Engineer: The target is TyeA, from Oceanospirillales.

Target sequence: MLEAEIKKGVLIEEVLRLLNQRWISASDVEGIPDKMGVQDDLSIKIFVLNQVLETFRKIPDQYFKEAEHRENILEASQEALDDLIEQEEEEEFEDEDDDDDFDMDFDI

Starting minibinder: SSEKEEIKEKVKRLLARFRRAESPSEGQKKELYRILKEAAPIMPEGKKLIVERAMILVQSDDISPAQFLYIIEVLLSIL

Backbone model:
């Protein structure tokens, strides 16, 4: 599907941009789903960040100019993924608690 | 198709020569650009966009070895 290929193209461009940056943060990685237009679907965001992390893991250390460069990218990517997974766990608990009790007491 | 297989072989040979990994030479950048240019017309429209963006980036003076490798891997994955 053309829409899926366009989103993949955005992902590829974002990966290429991050590979050129010596130091990145978790927020740099977390911004990728937003640029792809999938910011509203947490499951898709997590899938995207897993793909990003796997992509960086596949690049051998010798292709990075400096020894800490690869480790920084991997650490930032893992932190970004962990943040989203934690958010997913919190949203599941909030959804389960929300609609329980207070309006049903109203059974008039 | 046999055309896709010929392009894959060109990419694999380029990758084998690129193993030293300090930076792609101008000859290697030109070679990858030419391979991408040959690949673009045989791609479905969405994949063609990916190839065309890679063609622009591979000509960058600042392309890193990691970026060069990633473009090669992307091309192999969509062929």
């Amino acid at each position: 599907m053309l829409e899926a290929e366009i989103k993949k193209g955005v992902l590829i461009e974002e990966v290429l941009r991050l590979l050129n940056q010596r130091w990145i943060s978790a927020s740099d990685v977390e911004g990728i789903p937003d640029k792809m237009g999938v910011q509203d679907d947490l499951s898709i965001k997590i899938f995207v960040l897993n793909q990003v992390l796997e992509t960086f893991r596949k690049i051998p250390d010798q292709y990075f100019k400096e020894a800490e460069h690869r480790e920084n990218i991997l650490e930032a990517s893992q932190e970004a993924l962990d943040d989203l997974i934690e958010q997913e766990e919190e949203e599941e608990f909030e959804d389960e608690d929300d609609d329980d009790d207070f309006d049903m007491d109203f059974d008039i | 198709s046999s055309e896709k297989e010929e392009i894959k072989e060109k990419v694999k040979r380029l990758l084998a020569r690129f193993r030293r990994a300090e930076s792609p030479s101008e000859g290697q950048k030109k070679e990858l650009y030419r391979i991408l240019k040959e690949a673009a017309p045989i791609m479905p429209e969405g994949k063609k966009l990916i190839v065309e963006r890679a063609m622009i980036l591979v000509q960058s003076d600042d392309i890193s070895p990691a970026q060069f490798l990633y473009i090669i891997e992307v091309l192999l994955s969509i062929l």

Analyst: All structures and effects here come from computation, and none from experiment.

Engineer: What does Arg19Gln do? This binder arginine only grazes the target's Gln62 and Tyr63.

Analyst: Computed binding stays about level, so the starting design remains the reference. Gln19 makes no lasting contact with the target, which suggests that the arginine's charge and reach contribute little.

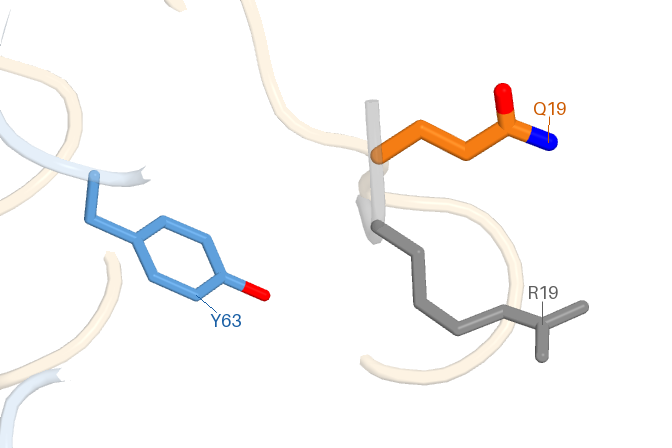
Arg19Gln near Tyr63, with the old side chain in gray, the new one in orange and target residues in blue. In every panel, a dashed line is a polar contact in that particular model; the description keeps to bonds found in a majority of the models.

Engineer: What about Gln67His/Tyr70Phe, in the binder's fourth helix? Gln67 hydrogen-bonds to the backbone of target Leu16 and rests against Leu16 and Asn20. Tyr70 lies on the target's Ile12, Val15, Leu16, Leu19 and Thr55.

Analyst: The mutant ranks far worse, and the prediction cannot place it reliably on the target. Histidine may be unable to reproduce glutamine's hydrogen bond, and phenylalanine lacks tyrosine's hydroxyl, but the two effects cannot be separated here.

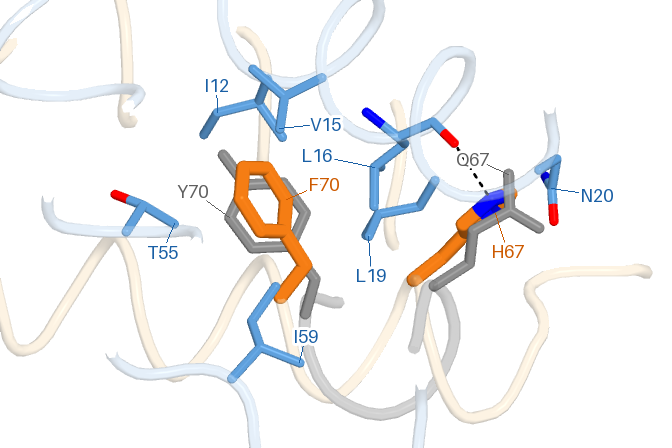
Gln67His/Tyr70Phe with target residues including Ile12, Val15, Leu16, Leu19 and Asn20.

Engineer: Leu57, in the binder's third helix, also leans on target Leu16. How does Leu57Thr fare?

Analyst: Computed binding goes up, and this mutant becomes the reference. Thr57 still touches Leu16, so the contacts don't explain the gain. A shorter, partly polar side chain may simply sit more comfortably there.

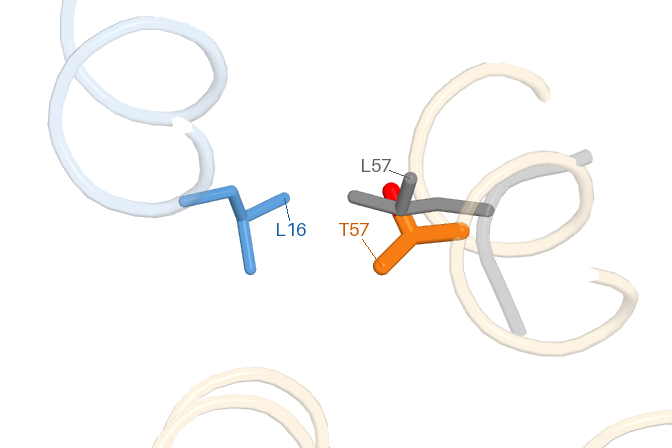
Leu57Thr beside target Leu16.

Engineer: And Ala66Ser? Binder Ala66, in the fourth helix, nestles against the target's Ile59, Tyr63 and Phe64, and forms a backbone-to-backbone hydrogen bond with Tyr63.

Analyst: It is predicted to destabilize the complex severely, leaving no trustworthy binding pose. Serine adds only a hydroxyl, so the site is probably tight and nonpolar, with little room or hydrogen-bonding support for that group.

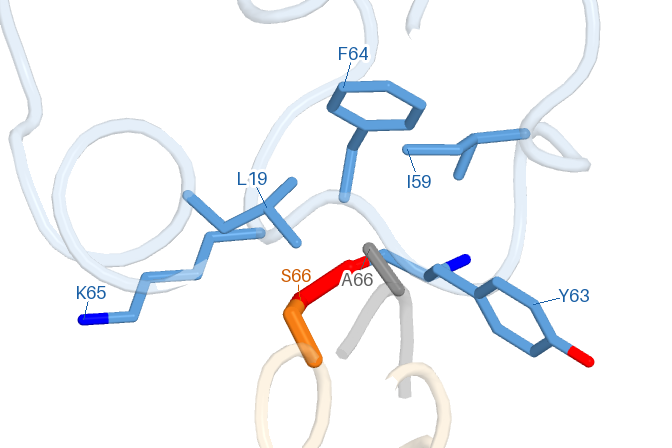
Ala66Ser among target residues including Leu19, Ile59, Tyr63 and Phe64.

Engineer: Take Gly46Asn/Leu69Asp. Gly46, in the binder's third helix, brushes target Leu2 and Glu5, while Leu69, in the fourth, sits against target Ile59 and Tyr63.

Analyst: This pair comes out far behind in the prediction, and its position on the target is uncertain. Aspartate would put a charge against nonpolar side chains, and asparagine adds bulk where there was none. Either could be responsible.

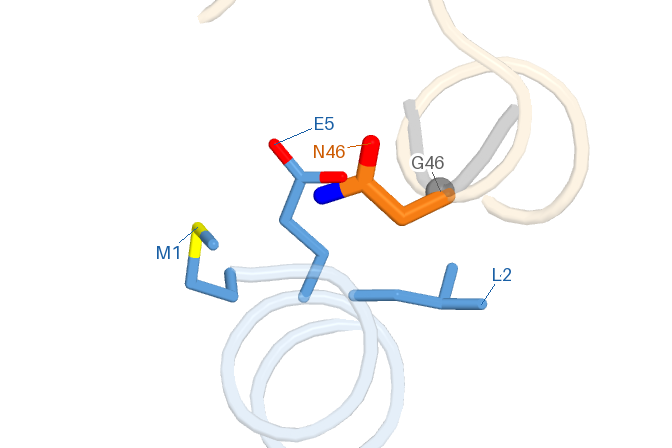
Gly46Asn near target Met1, Leu2 and Glu5, with the mutant laid onto the earlier design's pose.

Engineer: What happens with Ile50Gln? That isoleucine, in the binder's third helix, contacts the target's Lys8 and Ile12.

Analyst: Computed binding goes down. Gln50 keeps the Ile12 contact and gains a hydrogen bond to target Glu5, but loses Lys8. The new bond apparently fails to repay the lost hydrophobic packing, perhaps because water competes for it.

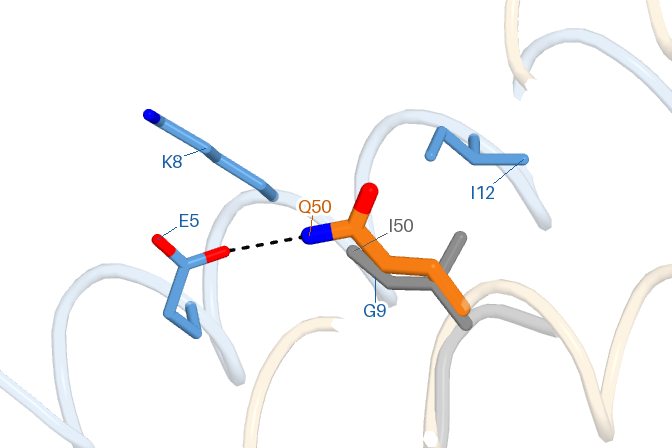
Ile50Gln with target Glu5, Lys8, Gly9 and Ile12.

Engineer: Suppose Gly46Asn comes alone, replacing the glycine that skims target Leu2 and Glu5.

Analyst: It ranks far worse even by itself. Asn46 now presses against Glu5, and I infer that glycine lets the two helices approach closely. This mutation could account for much of the double mutant's decline, so the effect of Leu69Asp remains unknown.

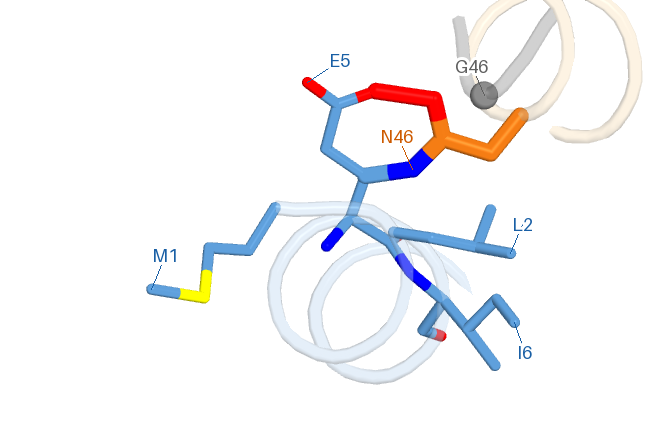
Gly46Asn with target Met1, Leu2, Glu5 and Ile6.

Engineer: How about Ala66Val, at the alanine tucked against target Ile59, Tyr63 and Phe64?

Analyst: Computed binding drops sharply, and no dependable pose emerges. Valine is nonpolar, so polarity cannot be the whole problem at this position. Its branched side chain probably crowds the site and could disrupt the backbone hydrogen bond.

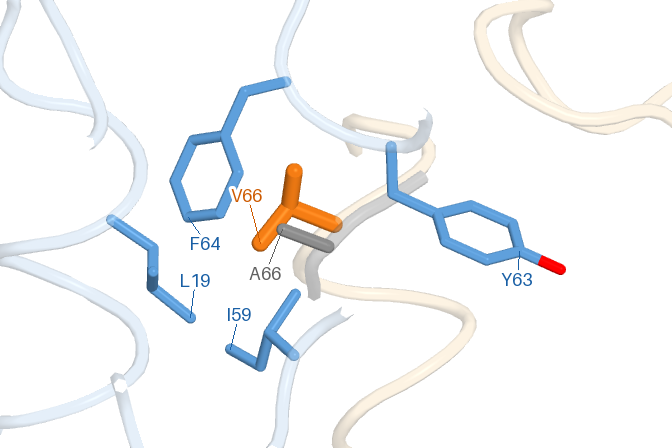
Ala66Val with target Leu19, Ile59, Tyr63 and Phe64.

Engineer: What does Ala66Asp give against those same target residues?

Analyst: The prediction puts it far behind and cannot settle how it docks. Aspartate likely combines two liabilities: extra volume, and a charge that would have to shed water to enter a nonpolar site.

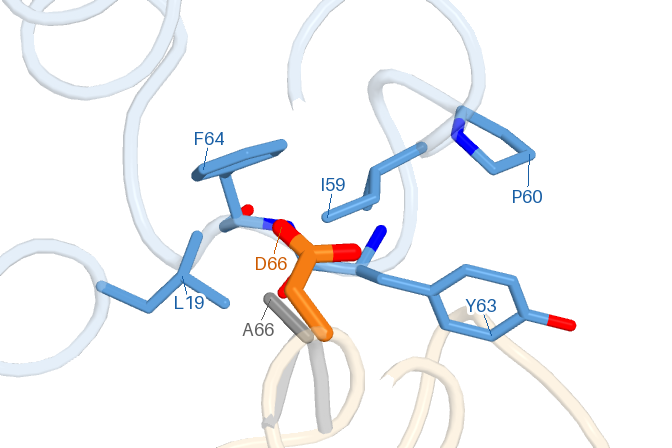
Ala66Asp near target Leu19, Ile59, Pro60, Tyr63 and Phe64, with the mutant laid onto the earlier design's pose.

Engineer: Binder Ile71, in the fourth helix, helps cover target Leu16. What is the effect of Ile71Glu?

Analyst: A large predicted destabilization, with the binder's placement in doubt. Although isoleucine touches only Leu16, several binder side chains gather around that leucine, and a carboxylate probably disturbs their shared hydrophobic packing.

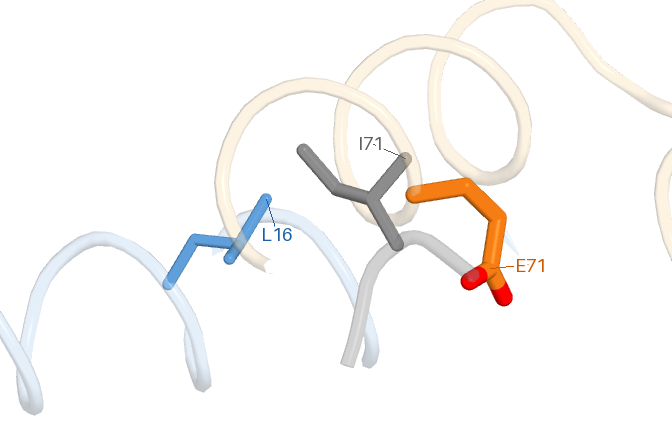
Ile71Glu beside target Leu16.

Engineer: And Ala66Tyr, swapping the methyl group by target Ile59, Tyr63 and Phe64 for an aromatic ring?

Analyst: It ranks far worse and yields no convincing arrangement of the complex. Serine, valine, aspartate and tyrosine differ widely in chemistry, yet all are larger than alanine. Lack of space is the simplest common explanation.

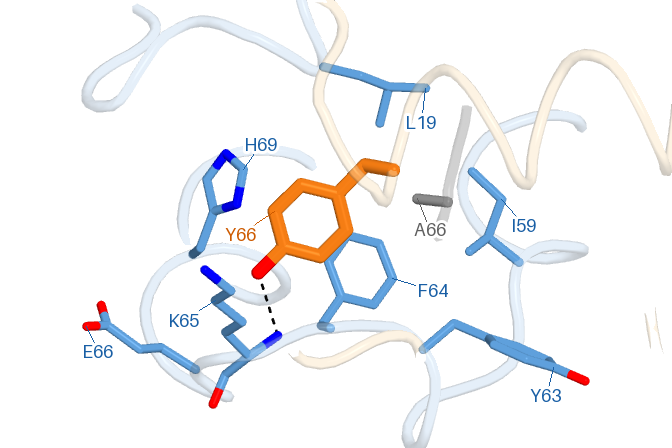
Ala66Tyr among target residues including Leu19, Ile59, Tyr63 and Phe64.

Engineer: Phe18, in the binder's first helix, lies against target Tyr63. Does Phe18Tyr change anything?

Analyst: Computed binding hardly moves, and the reference stays as it is. Tyr18 meets Tyr63 too, suggesting that the ring supplies the contact and the hydroxyl is merely tolerated.

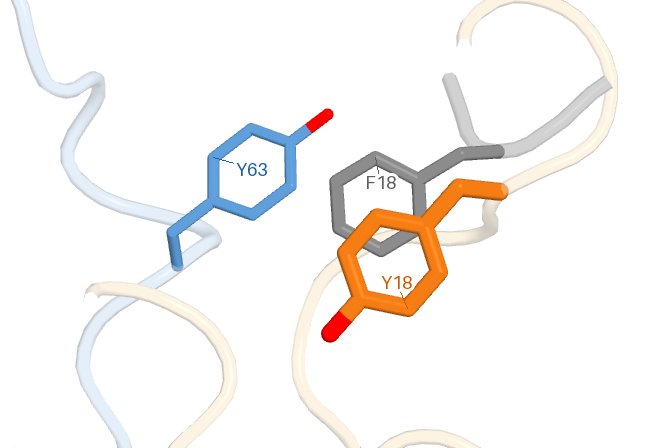
Phe18Tyr beside target Tyr63.

Engineer: Consider Arg53Lys/Pro65Asn. Arg53, in the binder's third helix, packs against target Glu13 and forms a salt bridge with it. Pro65, at the start of the fourth helix, touches target Tyr63.

Analyst: Together they are predicted to stabilize the complex, and both join Leu57Thr in the reference. Lys53 preserves the packing and salt bridge, and Asn65 still touches Tyr63. With the partners unchanged, the cause is unclear, and neither mutation can take the credit alone.

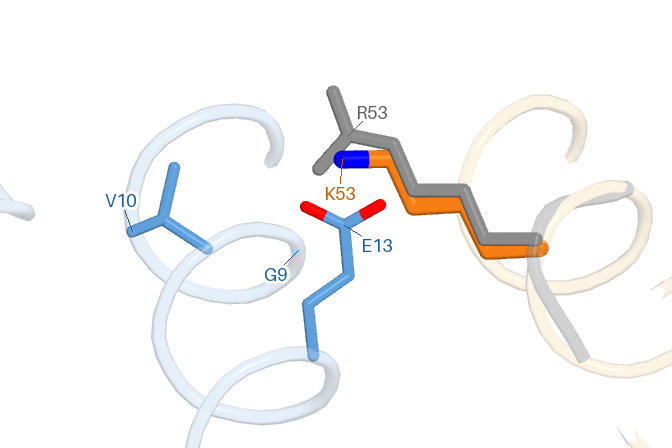
Arg53Lys with target Gly9, Val10 and Glu13.

Engineer: What of Lys47Ile/Tyr70Phe? Lys47, in the binder's third helix, scarcely reaches target Glu5, while Tyr70 covers the target patch of Ile12, Val15, Leu16, Leu19 and Thr55.

Analyst: The mutant ranks worse. Ile47 packs against Glu5, and Phe70 keeps all of tyrosine's partners. Elsewhere, binder Gly46 gains a backbone hydrogen bond to Glu5, while binder Ala66 loses its packing against Tyr63, hinting at a shift in the fit. Losing either the positive charge near Glu5 or the hydroxyl might be the cause. Phenylalanine can evidently occupy the patch in the model, which casts some suspicion on Gln67His in the earlier pair.

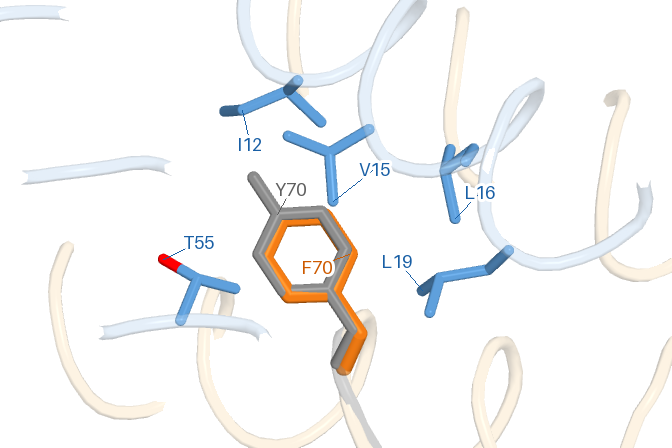
Tyr70Phe with target Ile12, Val15, Leu16, Leu19 and Thr55.

Engineer: The reference now has Asn65 against target Tyr63. How does Asn65Gln compare?

Analyst: It comes out behind in the prediction. Gln65 still touches Tyr63, so the contacts offer no explanation. Proline and asparagine are both more compact and often suit the beginning of a helix, which may matter here.

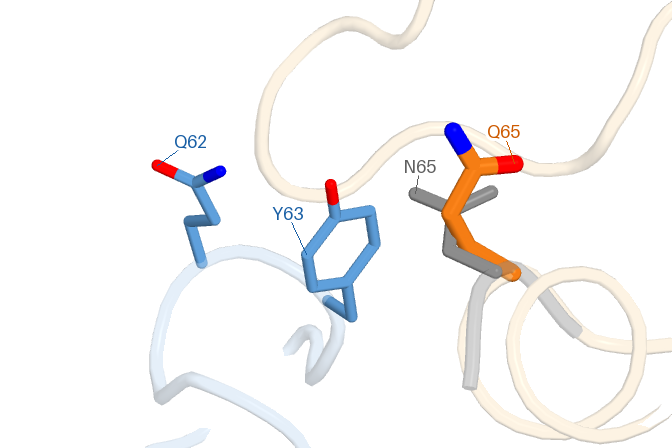
Asn65Gln near target Gln62 and Tyr63.

Engineer: Glu45, in the binder's third helix, makes only glancing contact with target Leu2. What about Glu45Phe?

Analyst: It ranks about the same and is not carried forward. Phe45 does pack against Leu2, but a contact so near the end of the target chain may be too exposed or mobile to add much.

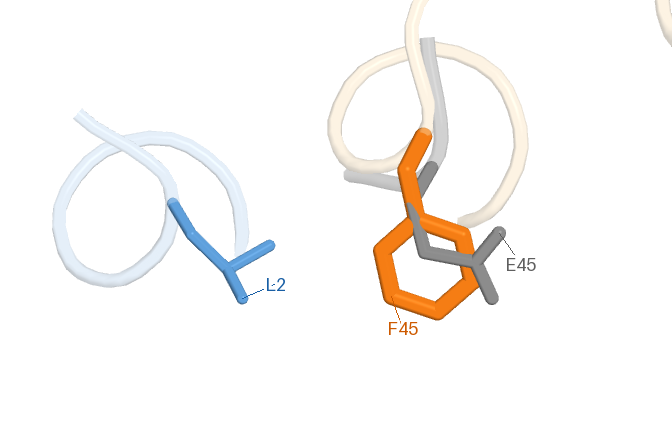
Glu45Phe beside target Leu2.

Engineer: And Glu45Met, at that same light contact with target Leu2?

Analyst: Computed binding is essentially unchanged, so glutamate stays. Met45 also settles against Leu2. Charged, aromatic and flexible nonpolar side chains all fare alike, which suggests a permissive position at the rim.

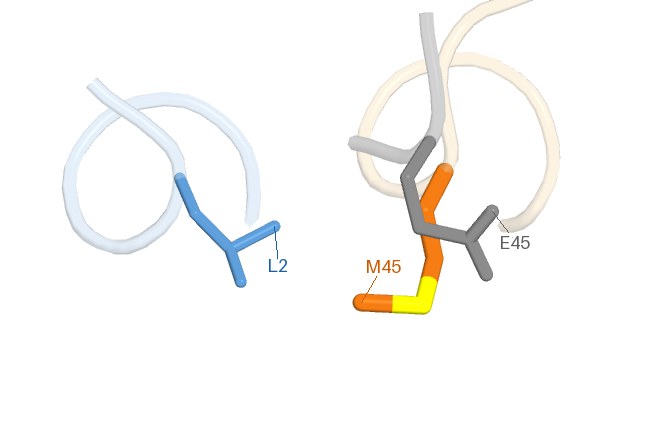
Glu45Met beside target Leu2.

Engineer: Where does Gln67Met land? In the reference, Gln67 touches the target's Leu16, Leu19 and Asn20 and hydrogen-bonds to the Leu16 backbone.

Analyst: Computed binding goes down. Met67 keeps the same packing partners but cannot donate the hydrogen bond. Since the two side chains are similar in size, that bond is probably what makes glutamine valuable, a reading that also fits the histidine-containing mutant.

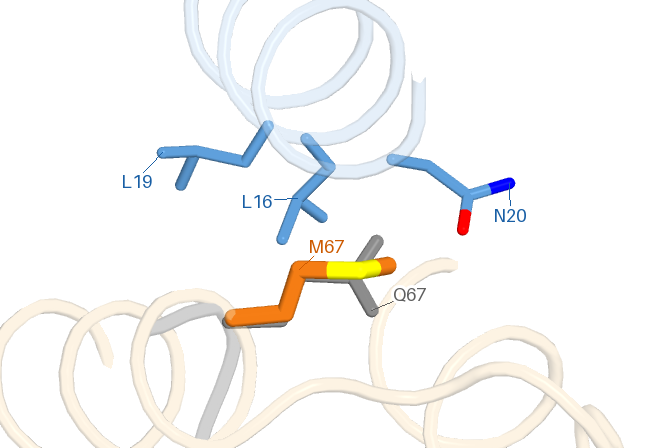
Gln67Met with target Leu16, Leu19 and Asn20.

Engineer: Ala54, in the binder's third helix, has no consistent contact with the target. What does Ala54Leu do?

Analyst: It comes out ahead in the prediction and becomes the reference. Leu54 lightly touches target Ile12 and Leu16, and binder Ala66 gains packing against target Leu19. Leucine may fill spare room beside the hydrophobic patch and adjust how the helices sit, though its direct contacts are faint.

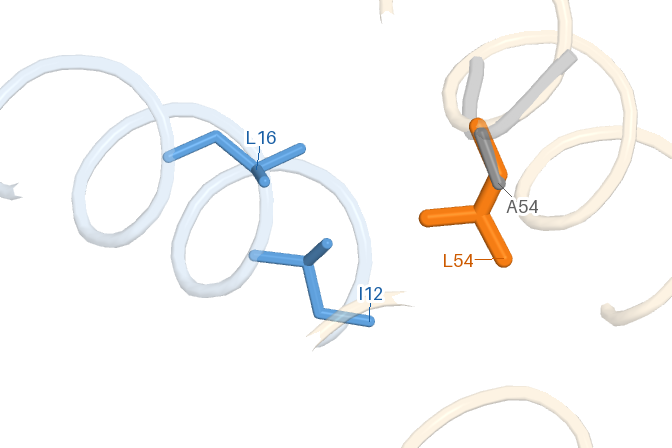
Ala54Leu near target Ile12 and Leu16.

Engineer: Which design is best overall?

Analyst: The one carrying Arg53Lys/Ala54Leu/Leu57Thr/Pro65Asn. It ranks far better than the start, and its interface is predicted with confidence, though whether it really binds is unknown.

Final sequence: SSEKEEIKEKVKRLLARFRRAESPSEGQKKELYRILKEAAPIMPEGKKLIVEKLMITVQSDDISNAQFLYIIEVLLSIL

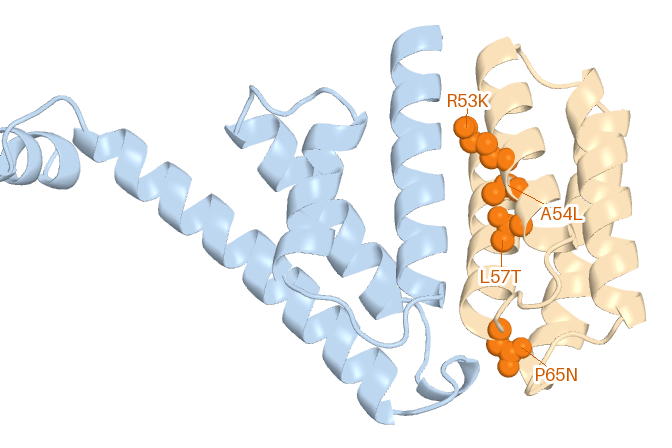
The final complex, with the target in pale blue, the binder in pale orange and the side chains that differ from the start as orange spheres.

Engineer: So what does this target want from a binder?

Analyst: The predictions favor close, mostly nonpolar coverage of the target's Ile12, Val15, Leu16 and Leu19, and of Ile59, Tyr63 and Phe64. The binder's fourth helix carries much of it. Position 66 calls for alanine, whose small size likely permits the backbone hydrogen bond to Tyr63. Position 67 favors glutamine, bonded to the Leu16 backbone, and position 71 favors hydrophobic isoleucine. Tyr70 and Leu69 look worth keeping, although they change only in double mutants. Binder Val74 adds packing on Ile12, and binder Asp62 hydrogen-bonds to target Asn20 in the final model, but neither is tested.

In the binder's third helix, the predictions favor glycine at 46, isoleucine at 50, leucine at 54 and threonine at 57, with a positive side chain at 53 facing target Glu13. Beside target Tyr63, binder position 65 prefers asparagine to glutamine, and position 18 accepts phenylalanine or tyrosine. Binder positions 19 and 45 appear tolerant.

They argue against added bulk at binder positions 46 and 66, charge in the hydrophobic cluster around target Leu16, trading Ile50's packing for a polar contact, and giving up Gln67's hydrogen bond. Extra hydrophobic contact with target Leu2 brings no clear gain in predicted binding.